# Mutating a minibinder against a Crudevirinae peptidase

The target is a peptidase from Crudevirinae, possibly just one domain of it.

Target sequence: MDFKIPDEFNLGGSNIKVNVVDRCDNNALGTCLLAEGCINIADTFNKDNKQNNNVKVNTFFHELTHAILDTMGEVELSGNEKFVCCFSSFLTEAINSFKYNNK

Starting binder: SMRVEVAHVESADEAKNFIRDVVEEDLTVDEEEFQELLSRVQNLKEDRALAFPMDVLKRGRPAVLDAIVFKNEDGSFDVILYLIEEEN

Predicted complex (target, then binder):
């Protein structure tokens, strides 16, 4: 997989930091704290296992989906985890299958 | 509510077994759709991912199982399963 999780990015006129943290609240794989200008991604799945990059990539797109929807003012949709999970999982599939031909 | 299961395994058979184990715990699935998921896992090419959401029943109640499966360049697999239960 060629996608690299950024350390920061711009969204809606704000700079958003991406932090890899030991654990997120409620043992979530990630959190979106847009009011604080950050996305957090959990570095561990259980006590002794680091979360691998593929899981972190999927988690990043999940939190990015929340951040985009919240920035759009689509609060109800951002709160719909069925939509967010399905949208972000297909985004992960699509991005990880991009092929580039002769331009 | 949402429950997450994650595994790193070395083969398509192990990936399919992990998915099967989660389903067999307490889910009811459409068999043709489930076999399609397993077929897509079996046929997944290296350095690719697939996403497969499916409607399921958890103890008779509606839920969604969203499977995300990666096949790495070395032939190993990463599997993420979201079980998303609808409230009332």

All structures and binding effects here are computed, not measured, and may be mistaken.

## Step 1: A51I + E86T

Binder A51 sits in strand 2 against target S89 and F90, with a backbone hydrogen bond to E93; binder E86, in a loop, has no stable contact. With these mutations, predicted binding drops sharply. I51 still touches those target residues, but the hydrogen bond disappears and binder P53 loses target F90. Crowding by isoleucine is plausible, though the pair leaves that untested. The starting design remains the current lead.

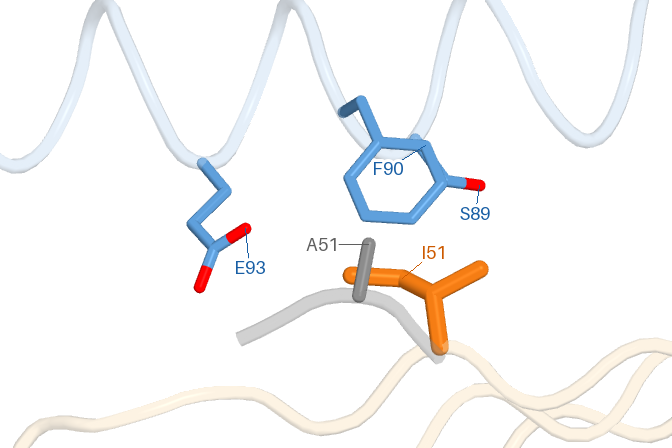
A51I beside target S89, F90 and E93, with the old side chain gray, the new one orange and target residues blue. The close-ups each come from a single predicted structure, whose polar contacts are dashed; the discussion ignores those that don't recur across predictions.

## Step 2: V64L + D78F

In strand 3, binder V64 rests against target K82; in strand 4, D78 hydrogen-bonds to target N52 and N54. This pair is predicted to bind much more loosely than the current lead. L64 adds contact with target C86, while F78 merely leans on N52. A phenyl ring cannot replace the aspartate's hydrogen bonds, which may explain the loss. Neither mutation is kept.

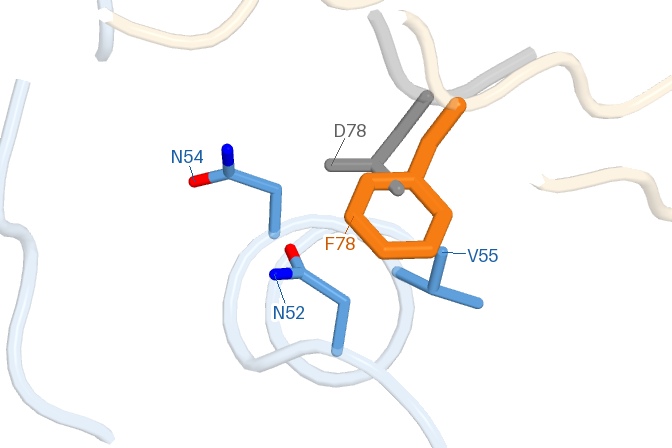
D78F with target N52, N54 and V55.

## Step 3: D47E + A51R

Binder D47, in strand 2, hydrogen-bonds to the backbone of target M1 and lies near the like-charged D2; A51 rests on target S89 and F90. The prediction is that binding falls steeply. No reliable pose emerges, so there are no contacts to interpret, although arginine may be too large for the alanine's place. Both are dropped.

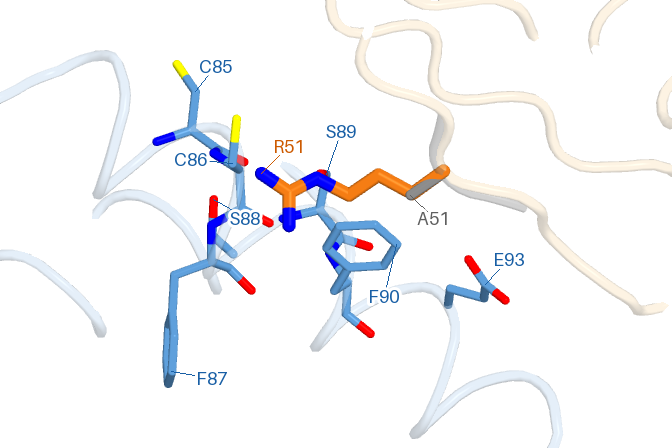
A51R laid onto the earlier design's pose, near target C86, S89, F90 and E93.

## Step 4: V64F

Binder V64, against target K82, now changes alone. For modelled binding, the mutation is beneficial. F64 keeps the same partner, and its ring probably covers more of the lysine's aliphatic stem. This becomes the current lead.

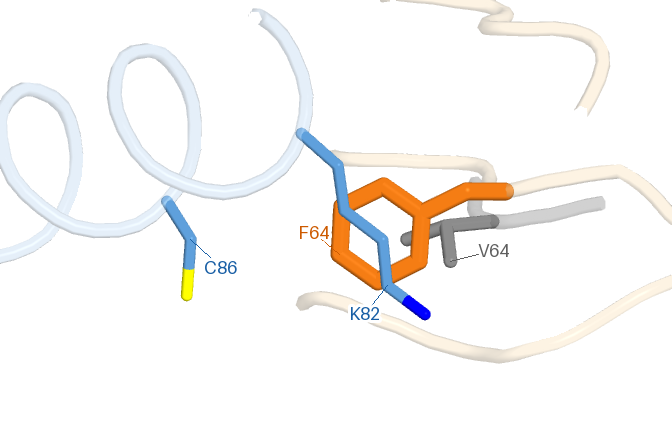
V64F with target K82 and C86.

## Step 5: D66T + I84F

Binder D66, in strand 3, hydrogen-bonds to target S89; I84, in strand 4, lies against target E81, K82 and C85. The mutations compromise predicted affinity. T66 only grazes target C85, C86 and S89, and F84 loses C85. Either change could be responsible, and neither is carried forward.

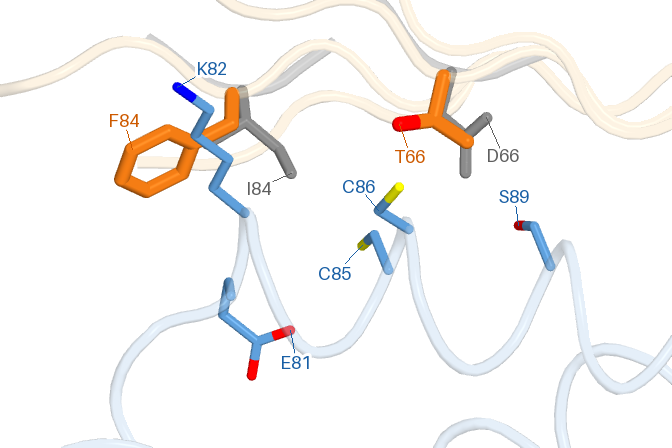
I84F and D66T with target E81, K82, C85, C86 and S89.

## Step 6: V9N + D66S

Binder V9, in strand 1, has no lasting target contact, and D66 has its bond to target S89. With both replaced, computed binding goes up. N9 finds no steady partner and S66 only brushes the target, but binder M2, V6 and H8 gain contacts with target E81, L29 and N52, respectively. Removing a charge from the interface may let the sheet settle, though the credit belongs to the pair. Both join the current lead.

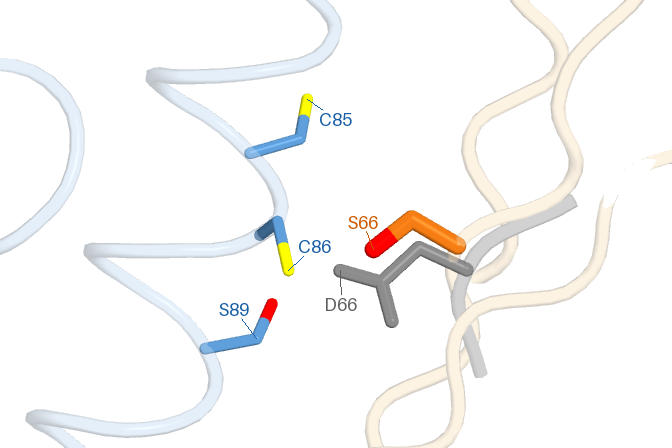
D66S with target C85, C86 and S89.

## Step 7: D78E

Binder D78 hydrogen-bonds to target N52 and N54. The glutamate variant is predicted to be about indistinguishable from the current lead. E78 retains the N52 bond, gives up N54 and lies against N52 and V55. The longer acid appears to be an even trade, and aspartate stays.

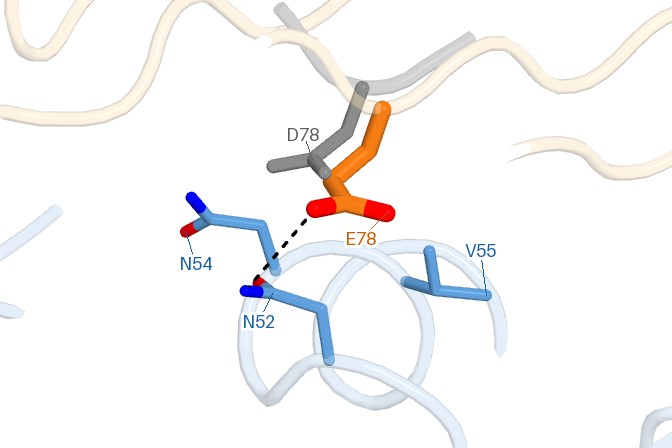
D78E with target N52, N54 and V55.

## Step 8: D78Y

The same binder aspartate, bonded to target N52 and N54, becomes tyrosine. Here the prediction is weaker binding. Y78 touches target N52 and V55 without hydrogen-bonding. Since glutamate is tolerated, this polar patch seems to prefer a carboxylate to a ring. The mutation is dropped.

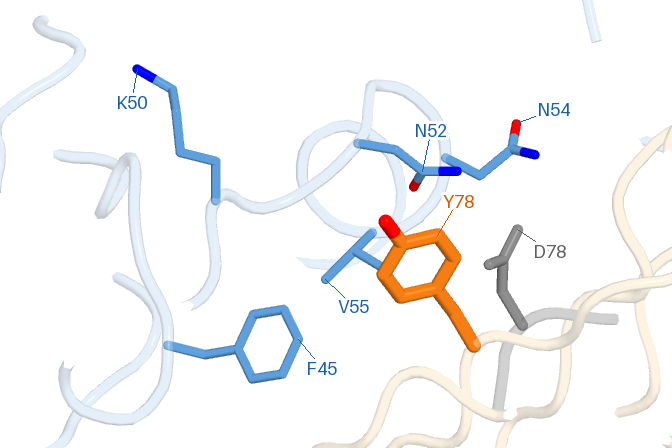
D78Y among target F45, K50, N52, N54 and V55.

## Step 9: L50H

Binder L50, in strand 2, only skims target E93. For predicted binding, histidine here is inconsequential. H50 is just as peripheral, which probably explains the indifference. Leucine stays.

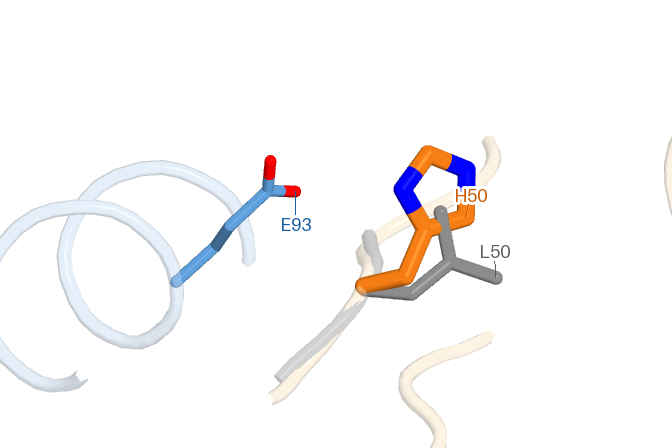
L50H near target E93.

## Step 10: H8Q + I68M

Binder H8, in strand 1, hydrogen-bonds to target Q51 and N52 and touches V55; I68, in strand 3, contacts target N58, S89 and T92. Together the mutations boost modelled affinity. Q8 keeps the same packing but bonds to the target backbone at K50 and N52, while M68 trades N58 for E93. A flexible amide suits exposed loop backbone, and methionine can stretch along the helix, so either may contribute. Both enter the current lead.

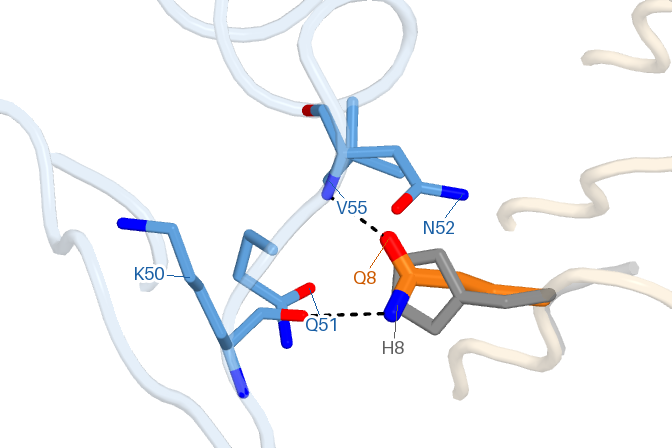
H8Q with target K50, Q51, N52 and V55.

## Step 11: R48T + D78H

Binder R48, in strand 2, lies near the similarly positive target K99; D78 bonds to target N52 and N54. If both are mutated, predicted binding goes far down. T48 scarcely reaches target N96, H78 bonds only to N52, and the binder's strand 1 contacts rearrange. Losing the carboxylate may again matter, but R48T could share the blame. Neither is kept.

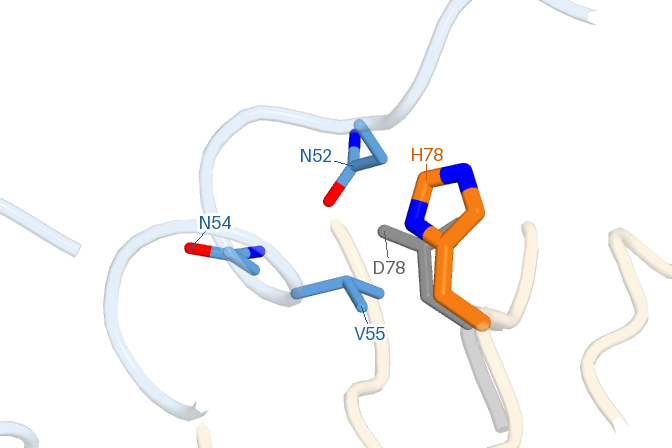
D78H with target N52, N54 and V55.

## Step 12: R48F

Binder R48, still close to target K99, now changes alone. The model suggests looser binding than the current lead. F48 removes the like-charge pairing and rests against K99, so the local contacts do not explain the decline. Farther away, binder V4 loses target F45, and Q8 loses Q51 and its backbone bond to N52. Arginine stays.

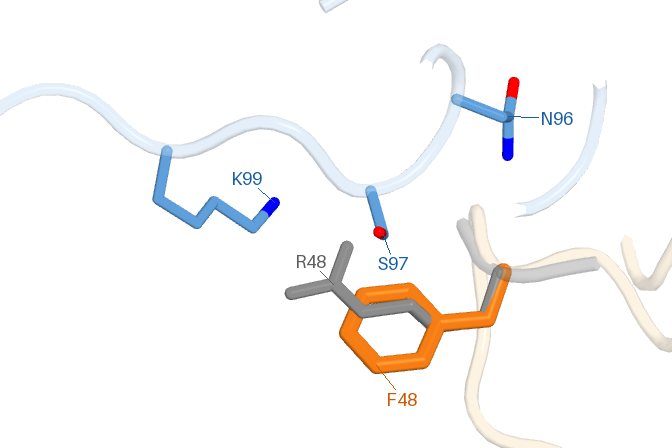
R48F with target N96, S97 and K99.

## Step 13: M2E

Binder M2, in strand 1, nestles against target H62 and E81. The computed verdict on glutamate is that binding is down. E2 gives up that packing and puts a negative charge beside target E81, making repulsion a likely cause. Methionine is retained.

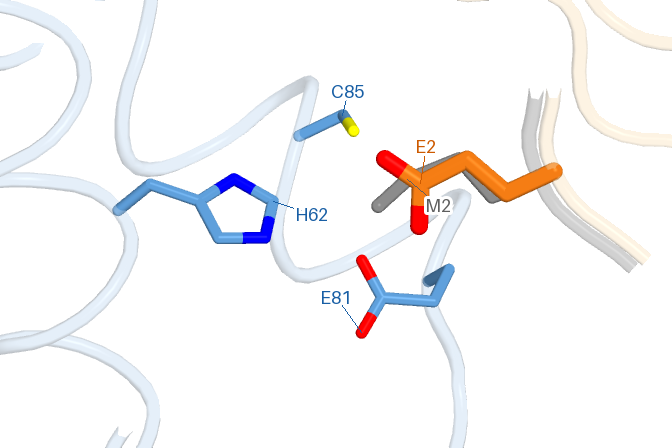
M2E with target H62, E81 and C85.

## Step 14: D47N + F64Y

In the current lead, binder D47 only brushes target N96, and F64 covers target K82. The pair makes no appreciable difference to predicted binding. N47 forms a backbone hydrogen bond with N96, and Y64 stays on K82, suggesting that either ring serves. Neither is adopted.

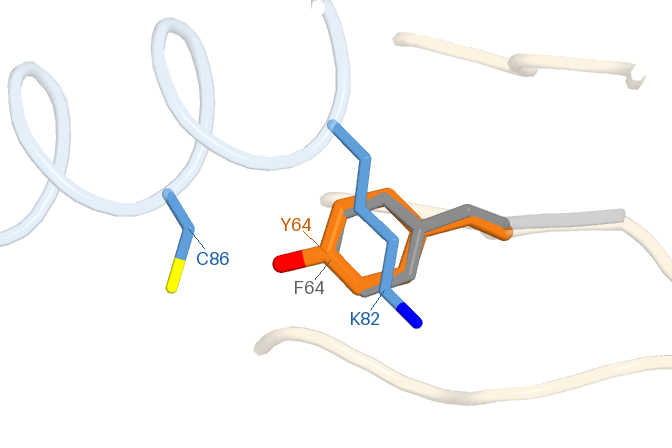
F64Y with target K82 and C86.

## Step 15: Q8G

Binder Q8 bonds to the target backbone at K50 and N52 and lies against Q51, N52 and V55. The mutation reduces expected affinity. G8 has no stable contact, so the side chain probably helps anchor this loop; glycine may also loosen the strand. Glutamine stays.

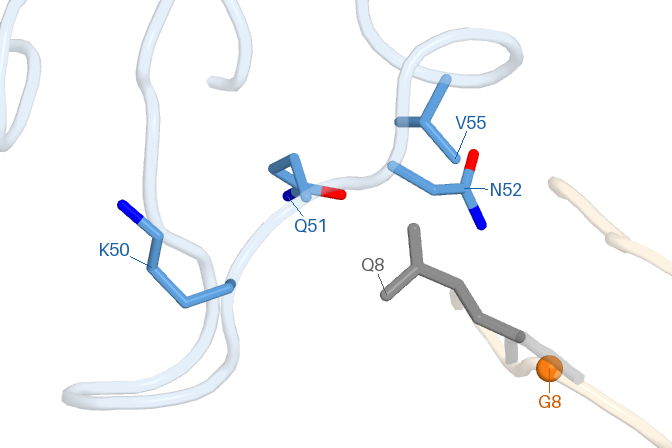
Q8G with target K50, Q51, N52 and V55.

## Step 16: V4L

Binder V4, in strand 1, sits against target L29 and F45. With leucine there, modelled binding goes down. L4 keeps those partners, but binder V6 loses L29, perhaps because the longer side chain displaces its neighbor. Valine is retained.

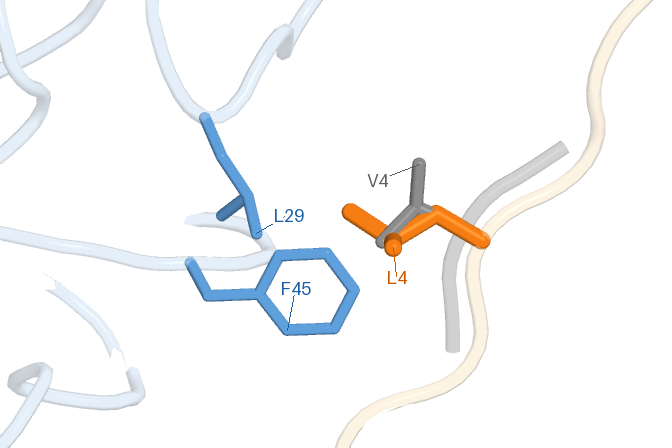
V4L with target L29 and F45.

## Step 17: D55N + I80D

Binder D55, in strand 2, forms a salt bridge with target K82; I80, in strand 4, lies against target V55 and N58. This variant is predicted to bind far more loosely than the current lead. N55 keeps only a neutral hydrogen bond to K82, and D80 bonds to N58 but presses a charge against hydrophobic V55. Both changes look costly, though their shares are unknown. Neither is kept.

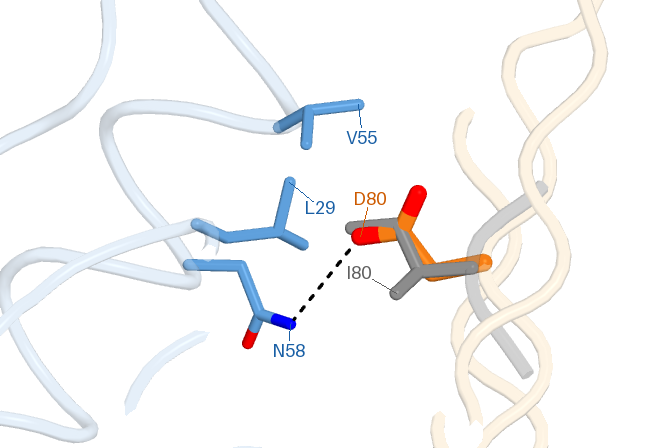
I80D with target L29, V55 and N58.

## The resulting design

The best design is the one from step 10, carrying H8Q + V9N + V64F + D66S + I68M. It is predicted to bind far better than the start, with a confidently modelled interface in which binder N9 also hydrogen-bonds to target N52.

Final binder: SMRVEVAQNESADEAKNFIRDVVEEDLTVDEEEFQELLSRVQNLKEDRALAFPMDVLKRGRPAFLSAMVFKNEDGSFDVILYLIEEEN

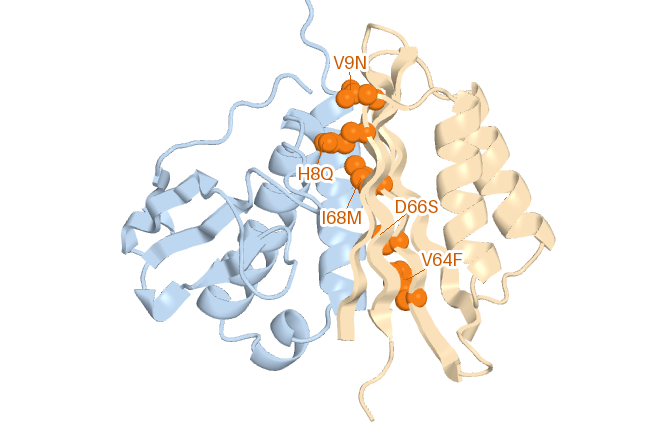
The final complex, with the target pale blue, the binder pale orange and side chains that differ from the start as orange spheres.

## What this target wants

The predictions favor a binder sheet with well-fitted nonpolar side chains: M2 at target H62 and E81, V4 and V6 at L29 and F45, and an aromatic at binder position 64 over target K82. Binder A51, P53, M68, F70, I80, Y82 and I84 line the target helices, though none is tested alone.

At the target's K50–N54 stretch, they favor hydrogen-bonding partners: glutamine at binder position 8 and an acid at 78. Small, neutral S66 is favored in combination with N9, and the best design preserves the salt bridge from binder D55 to target K82.

They disfavor an acid at binder position 2, leucine at 4, glycine at 8, phenylalanine at 48 and rings at 78. Bulk at 51 and charge at 80 also look risky, on the evidence of paired mutations only.